Mutating a minibinder against a Stenotrophomonas lytic transglycosylase

The target is a lytic transglycosylase from Stenotrophomonas, or possibly one domain of it: MTELHYCDFWFSAKKSARNIINESEAKSRHENHARYTVLVGSTTTPSAIVDVLLGKDMIGVDFLDEHLRERLTYQFQRVASDKLFLSMVVHREFTGKSDNVAKGTCYIFNEDGRLTIIKEAFSPHHLEECSTTHDPIGNYEPVPVFGHYSGLIAEER

The starting binder is: MKSLKEIFSDEEKKAFSEASSYKEEIQQLVAENSINLGELKKILKKINQLKNILEKSDNKDFKIQGKSLIFQLEKDAEQVQVLIEEKKK

A model of the two together, with the target as the first chain:
């Protein structure tokens, strides 16, 4: 059973949660499409952060490493009343223990099956981009029921 | 796998680069605690300007990615706003 906590938002620059809220308040925000954030596993050292902004048709997921850096990010766009589409994935590698990104890869998924990949490295500095195709079926997820985020925080895709 | 020579215009690539750089700049502001209220407001204004550029694009691929970038920029704007409020106190 994954431990879940809730807050106003995760302040990435301070690596801390802003304003812890209880489950009742978070559920109210979920039902009213107001913004709230889910902290997975811990209020201070979460393994993942889920930013729920259904009022803007978006849900974001950040997977944090041992230094609370955003090593993997998912962006889901709501494309129908009960359907999310994973439209962007960002993977980051960092320099040592710093927050400096050594390499970043951005995957941009289209529902029509187009996939754009952007790779950037900084030592030496290098930027590549390409386009290919993918089967978009695996990028769909249902809009979560409050408290049930397993489909969104699955790293195996 | 097909490789396209160029998928995004120079202007669109600049928008991606600027979005990425604002996250790093905010981290520096927190670490240094040296930037004044005027600098924070300039950053917030630039974030909002970039959001407008992203919303207006006619490029279909750019518009799809643009929604995700706008979402990230709105989160950055909230962090800048928190820094502004902290400076007022």
């Amino acid at each position: 059973m994954t431990e879940l906590h809730y807050c106003d938002f995760w302040f990435s620059a301070k690596k801390s949660a802003r304003n812890i809220i209880n489950e009742s308040e978070a559920k109210s925000r979920h039902e009213n499409h107001a913004r709230y954030t889910v902290l997975v596993g811990s209020t201070t050292t979460p393994s993942a952060i889920v930013d729920v902004l259904l009022g803007k048709d978006m849900i974001g997921v950040d997977f944090l490493d041992e230094h609370l850096r955003e090593r993997l990010t998912y962006q889901f766009q709501r494309v129908a009343s009960d359907k999310l589409f994973l439209s962007m994935v960002v993977h980051r590698e960092f320099t040592g223990k710093s927050d400096n990104v050594a390499k970043g890869t951005c995957y941009i998924f289209n529902e029509d099956g187009r996939l754009t990949i952007i790779k950037e490295a900084f030592s030496p500095h290098h930027l590549e981009e390409c386009s290919t195709t993918h089967d978009p079926i695996g990028n769909y997820e249902p809009v979560p029921v409050f408290g049930h985020y397993s489909g969104l925080i699955a790293e195996e895709r | 796998m097909k490789s396209l020579k160029e998928i995004f215009s120079d202007e669109e690539k600049k928008a991606f680069s600027e979005a990425s750089s604002y996250k790093e700049e905010i981290q520096q502001l927190v670490a240094e605690n040296s930037i004044n209220l005027g600098e924070l407001k300039k950053i917030l204004k630039k974030i909002n300007q970039l959001k407008n550029i992203l919303e207006k694009s006619d490029n279909k691929d750019f518009k799809i990615q643009g929604k995700s970038l706008i979402f990230q920029l709105e989160k950055d704007a909230e962090q800048v706003q928190v820094l502004i409020e902290e400076k007022k106190k």

All structures and effects on binding described here are computer predictions, not laboratory measurements.

What does p.Val30Ser + p.Glu74Arg do to the starting design, our first parent? In the binder, Val30 rests against the target's Ala13, and Glu74 forms a salt bridge with the target's Lys56.

Result: Predicted binding is reduced. Ser30 still touches Ala13, but Arg74 finds no lasting partner. Reversing the charge beside a lysine is the likelier cause, though the mutations are not tested separately.

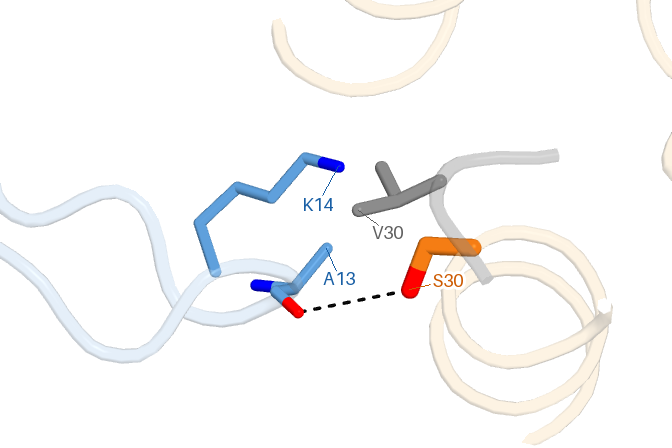
p.Val30Ser near the target's Ala13 and Lys14, with the old side chain gray, the new one orange and target residues blue. Dashes in these pictures mark polar contacts in a single prediction; the discussion ignores those that don't recur across predictions.

How does p.Glu6Gly fare? Glu6, in the binder's N-terminal loop, only grazes the target's Glu129.

Result: The design is more likely to bind, by the model, and becomes the parent. Gly6 makes no lasting contact, but the binder's Ser17 and Ser20 gain hydrogen bonds to the target's Glu120. Removing one of two nearby negative charges, or loosening the loop, may help the binder settle.

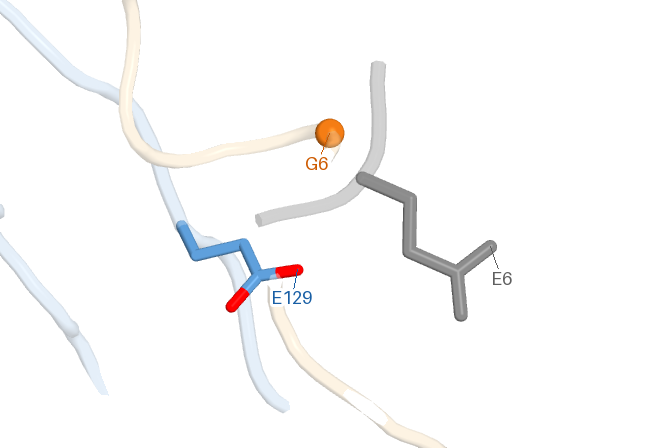
p.Glu6Gly beside the target's Glu129.

What happens with p.Ile64Gln? Ile64, in the binder's third helix, brushes the target's Gln77 and Asn110.

Result: Predicted binding is reduced. Gln64 hydrogen-bonds to Gln77, but the binder's first helix loses its bonds to the target's Glu120 and its salt bridge with Glu70. The local gain may be outweighed by those losses.

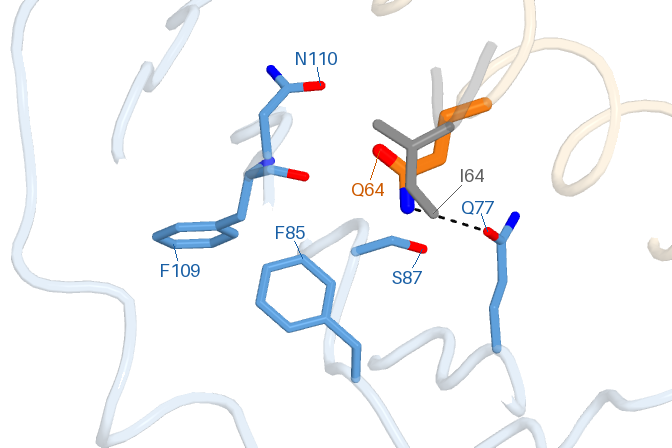
p.Ile64Gln among the target's Gln77, Ser87 and Asn110.

What about p.Lys13Met + p.Ser17Thr in the first helix? Lys13 forms a salt bridge with the target's Glu129, and Ser17 hydrogen-bonds to its Glu120.

Result: Predicted binding is improved, and both mutations are carried forward. The binder shifts, setting Met13 against Glu129 and Thr17 against the target's Leu127, while the backbone of the binder's Lys2 bonds to that of the target's Ser131. These strands may suit nonpolar contact, though neither mutation can be credited alone.

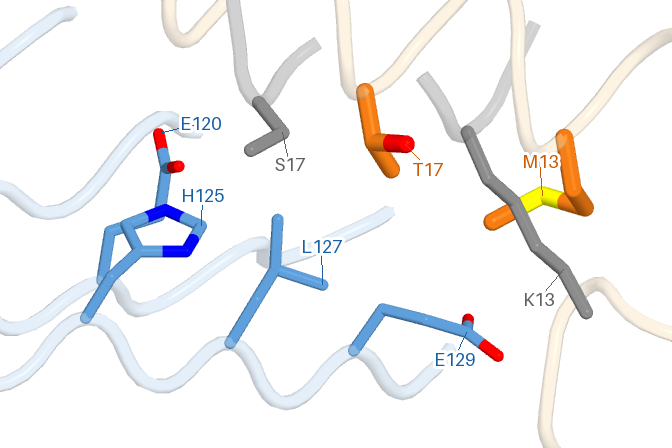
p.Lys13Met and p.Ser17Thr with the target's Glu120, Leu127 and Glu129.

What is the effect of p.Ile7Lys? In this parent, the loop residue Ile7 has no consistent contact with the target.

Result: The model finds the design much less likely to bind. Lys7 lands beside the target's Arg114, and the binder's N-terminus loses its hydrogen bonds to the target's Glu129 and Ser131. Charge repulsion, or the loss of a hydrophobic side chain, plausibly unsettles the loop.

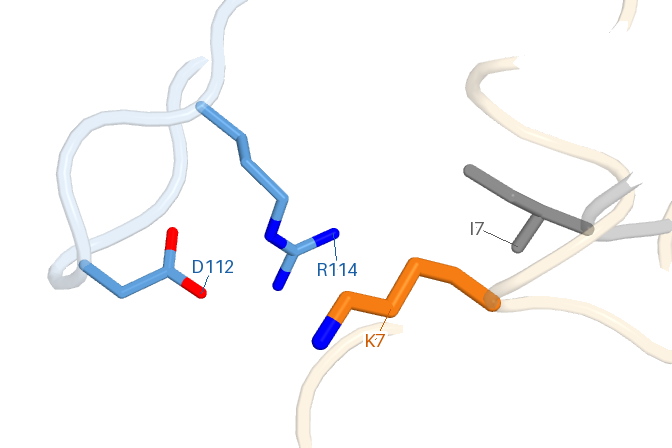
p.Ile7Lys near the target's Asp112 and Arg114.

Where does p.Glu24Leu + p.Gln28Asn + p.Ser68Ala lead? Glu24 touches the target's Phe122 and forms a salt bridge with its Arg92, while Gln28 skims the target loop from Asp99 to Val101. Ser68 hydrogen-bonds to the target's Gln77 and Ser87 and touches its Met88.

Result: Predicted binding is reduced. Asn28 gains a hydrogen bond to the Val101 backbone, and Leu24 and Ala68 remain in contact, but neither can keep the old polar interactions. Either loss could be responsible.

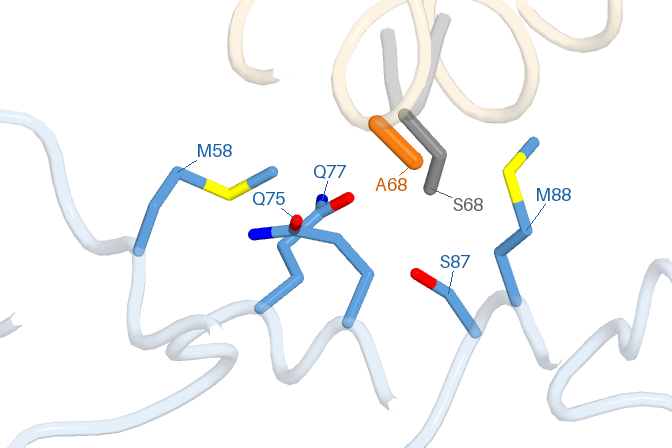
p.Ser68Ala with the target's Gln75, Gln77, Ser87 and Met88.

How does the design respond to p.Phe16Tyr + p.Phe71Leu? Phe16 lies against the target's Ile108 and Ile118, and Phe71 against its Met58 and Gln75.

Result: Predicted binding is sharply reduced. The binder moves, leaving Tyr16 only just reaching Ile118 and Leu71 only just reaching Met58. An added hydroxyl at one site and a smaller side chain at the other probably weaken both hydrophobic anchors.

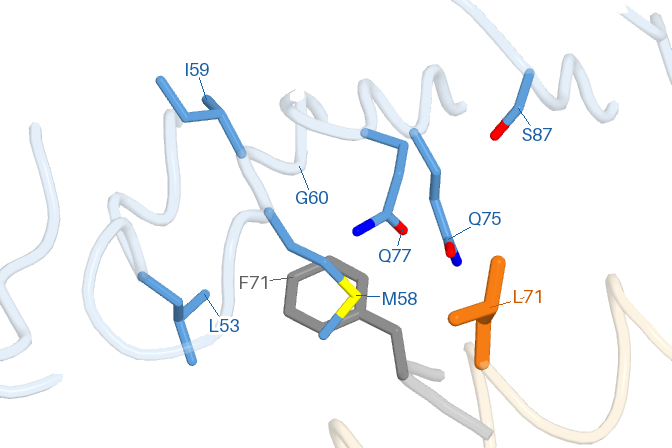
p.Phe71Leu near the target's Leu53, Met58 and Gln75.

What comes of p.Leu4Phe + p.Ala77Ser? Leu4 touches the target's Thr116 and Glu129, also bonding to the latter through its backbone. The binder's Ala77 has no regular target partner.

Result: Predicted binding is essentially unchanged, and the parent stays. Phe4 leans on the target's Arg114 instead, and Ser77 remains out of contact. Gains and losses elsewhere may roughly cancel.

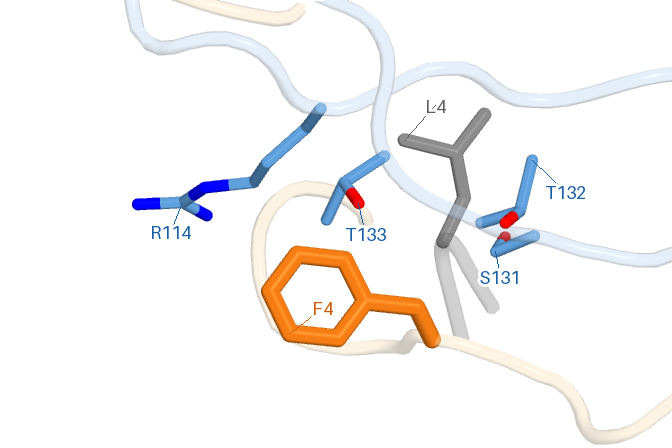
p.Leu4Phe near the target's Arg114 and Ser131, with the old binder overlaid on the new pose.

What does p.Lys5Tyr + p.Ser68Tyr + p.Glu86Tyr do? Lys5 grazes the target's Glu129, Ser68 bonds to its Gln77 and Ser87, and Glu86 forms a salt bridge with its Lys14.

Result: By the model, this design is less likely to bind. Tyr5 spreads over the target's Ile108, Thr116 and Ile118, and Tyr68 reaches across to its Asp51. The new contacts apparently fail to repay the loss of the serine's bonds and the Lys14 salt bridge.

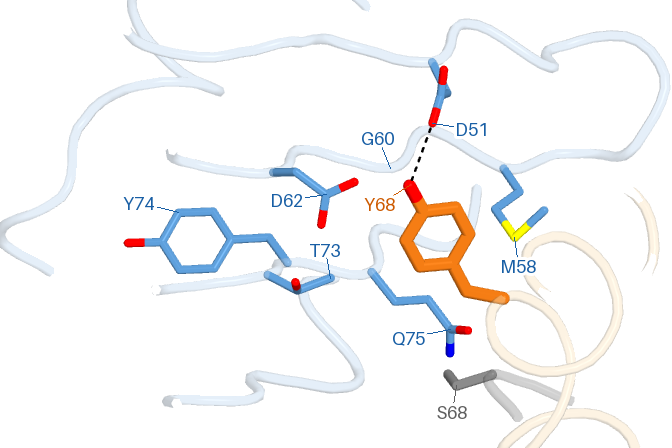
p.Ser68Tyr among the target's Asp51, Met58, Thr73 and Gln75.

How about p.Lys23Leu + p.Ser68His? Lys23 has no stable target contact in this parent, and Ser68 bonds to the target's Gln77 and Ser87.

Result: Predicted binding is reduced. Leu23 also stays out of contact, and His68 keeps the bond to Ser87 but not to Gln77. The N-terminal loop loses hydrogen bonds too. The ring may fit this spot less well than serine, though its effect is not isolated.

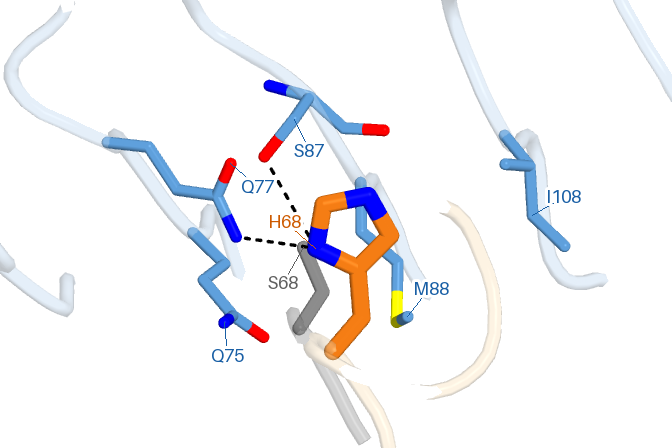
p.Ser68His with the target's Gln75, Gln77, Ser87 and Met88.

What does p.Phe16Tyr do alone? The parent's Phe16 sits on the target's Ile108 and Ile118.

Result: The design is less likely to bind, according to the model. The binder shifts and Tyr16 loses touch with the target, probably because a hydroxyl is costly to bury against isoleucines. The drop is smaller than with p.Phe71Leu included, suggesting that Phe71 matters too.

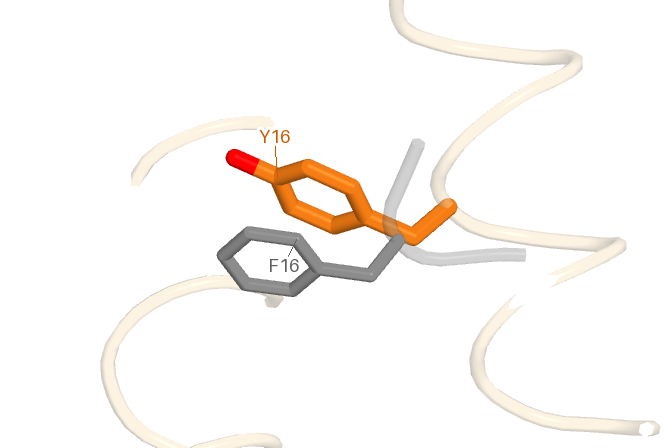
p.Phe16Tyr with the old binder overlaid on the new pose and no target residue near enough to draw.

What follows from p.Lys2Glu + p.Glu24Arg + p.Leu83Glu? Lys2 makes a backbone hydrogen bond with the target's Ser131, Glu24 pairs with its Arg92 and touches its Phe122, and Leu83 rests on its Phe11.

Result: Predicted binding is reduced, and the binder changes position. Glu83 gains a salt bridge with the target's Lys14, but Glu2 loses contact and Arg24 merely brushes Phe122. Repulsion between Arg24 and Arg92 is one possible contributor.

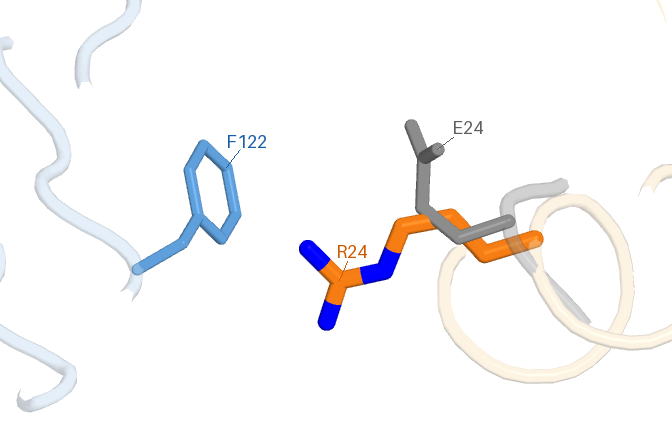
p.Glu24Arg beside the target's Phe122, with the old binder overlaid on the new pose.

What is the outcome of p.Glu24Gln + p.Gln27Phe + p.Val82Ile? Glu24 meets the target's Arg92 and Phe122, Gln27 hydrogen-bonds to its Ser12, and Val82 touches its Phe11.

Result: Predicted binding is greatly improved, and this design becomes the parent. Gln24 hydrogen-bonds to Arg92 and touches the target's Val101 and Phe122. Phe27 nestles among the target's Glu70, Arg92, Asp99 and Val101, while Ile82 reaches its Phe9, Phe11 and Arg18. Filling more space while keeping a polar link to Arg92 probably explains the gain, but the credit cannot be divided.

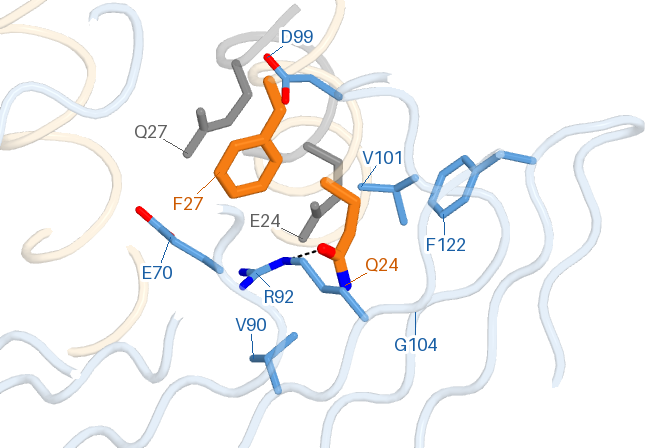
p.Glu24Gln and p.Gln27Phe with the target's Glu70, Arg92, Asp99, Val101 and Phe122.

How does this parent take p.Ile7Lys + p.Phe8Leu + p.Ser68Gly? Ile7 now touches the target's Arg114, and Phe8 has no lasting partner. Ser68 bonds to the target's Gln77 and Ser87, next to its Gln75 and Met88.

Result: The design is far less likely to bind, by the model. Neither Lys7 nor Leu8 holds a contact, and Gly68 only skims the surface. Lys7 has already proved costly alone, and glycine both removes the hydroxyl and tends to destabilize helices.

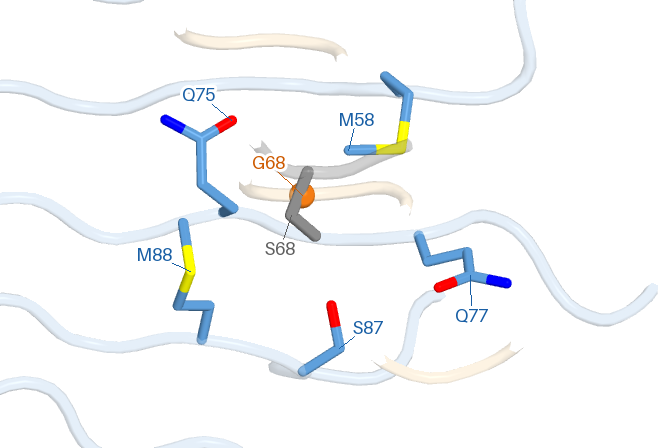
p.Ser68Gly near the target's Gln75, Gln77, Ser87 and Met88.

What about just p.Ile7Lys + p.Ser68Gly? Again, Ile7 starts against the target's Arg114, and Ser68 is bonded to its Gln77 and Ser87.

Result: Predicted binding is again strongly reduced, so the drop does not require p.Phe8Leu. Lys7 sits near the like-charged Arg114, and Gly68 makes only faint contact. Both changes may contribute.

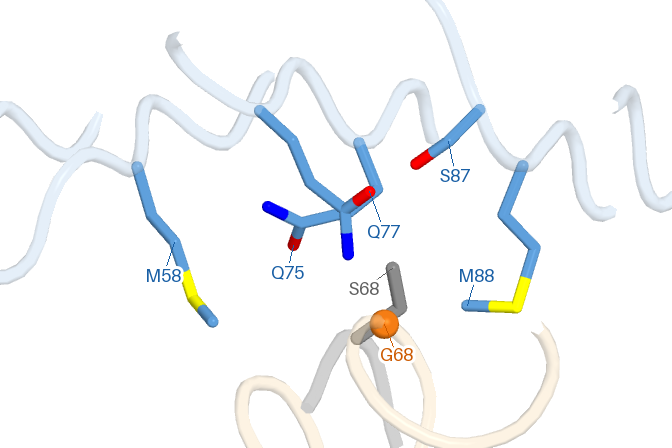
p.Ser68Gly with the target's Met58, Gln77, Ser87 and Met88.

What happens with p.Phe8Leu + p.Met13Lys? Phe8 makes no consistent target contact, while Met13 lies against the target's Ile118 and Glu129.

Result: Predicted binding is reduced. Leu8 reaches the target's Thr116 and Ile118, and Lys13 regains the Glu129 salt bridge but leaves Ile118. This fits the earlier hint that nonpolar contact serves position 13 better, although Leu8 could also be responsible.

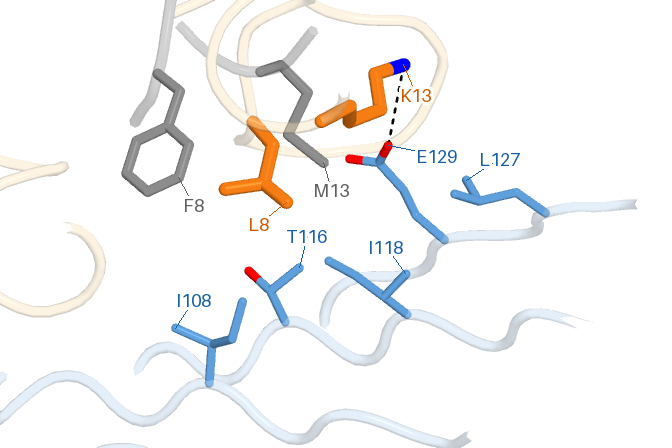
p.Phe8Leu and p.Met13Lys with the target's Thr116, Ile118 and Glu129.

How does p.Ile64Val + p.Ser68Gly turn out? The backbone of Ile64 hydrogen-bonds to the target's Gln77, and Ser68 bonds to that same residue and to the target's Ser87.

Result: The model makes this design much less likely to bind. Val64 just grazes the target's Asn110, and Gly68 its Gln75 and Met88. With Ile7 intact, the large drop strengthens the suspicion that glycine is unsuitable at 68, though Val64 may share the blame.

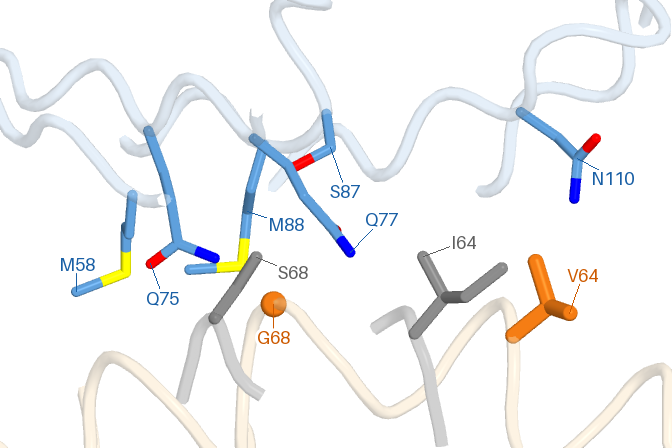
p.Ile64Val and p.Ser68Gly near the target's Gln77, Ser87, Met88 and Asn110.

What does p.Ile7Lys + p.Phe16Tyr do? Ile7 touches the target's Arg114, and Phe16 covers its Met88, Ile108 and Ile118.

Result: Predicted binding is greatly reduced. The binder shifts, Lys7 moves to the target's Glu129, and Tyr16 loses contact. Each mutation was unfavorable alone, and together they appear to loosen the binder's hold on these strands.

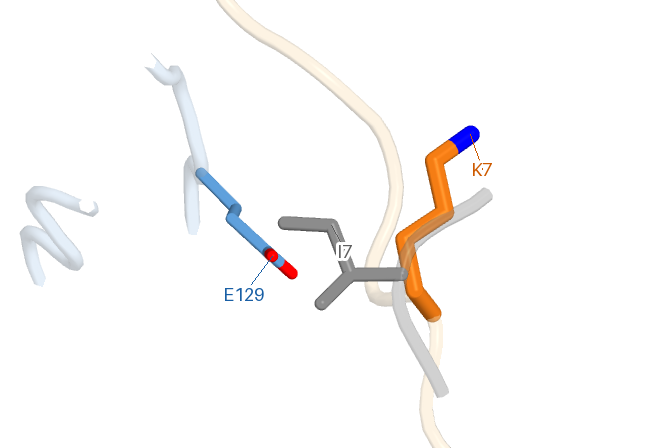
p.Ile7Lys beside the target's Glu129, with the old binder overlaid on the new pose.

The best design overall carries p.Glu6Gly + p.Lys13Met + p.Ser17Thr + p.Glu24Gln + p.Gln27Phe + p.Val82Ile. It has a confidently modelled interface and is predicted to be far more likely to bind than the start.

Its sequence is: MKSLKGIFSDEEMKAFTEASSYKQEIFQLVAENSINLGELKKILKKINQLKNILEKSDNKDFKIQGKSLIFQLEKDAEQVQILIEEKKK

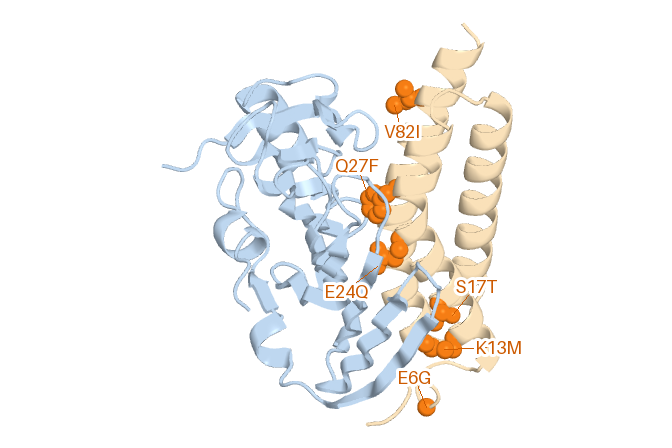
The final complex, with the target pale blue, the binder pale orange and side chains that differ from the start as orange spheres.

So what does this target want? In the binder's first helix, the predictions favor Phe16 on the target's Met88, Ile108 and Ile118, with Met13 and Thr17 covering its Ile118 and Leu127. They also favor Gln24 and Phe27 around the target's Arg92 and Val101, although these arrived together with Ile82. In the loop, they favor glycine at 6 and isoleucine at 7.

In the third helix, the favored design has Ile64 and a small, hydrogen-bonding Ser68 by the target's Gln77 and Ser87, aromatic Phe71 on its Leu53 and Met58, and hydrophobic Ile82 and Leu83 over its Phe11. Binder residues Asp61, Glu74, Lys75, Glu78 and Glu86 add salt bridges, none tested alone.

The clearest mutations to avoid are lysine at 7, tyrosine at 16 and glutamine at 64, each of which reduces predicted binding by itself. Combined mutations also argue against replacing Ser68, especially with glycine, shrinking Phe71, or placing positive charge at 24 or 74, opposite the target's Arg92 and Lys56.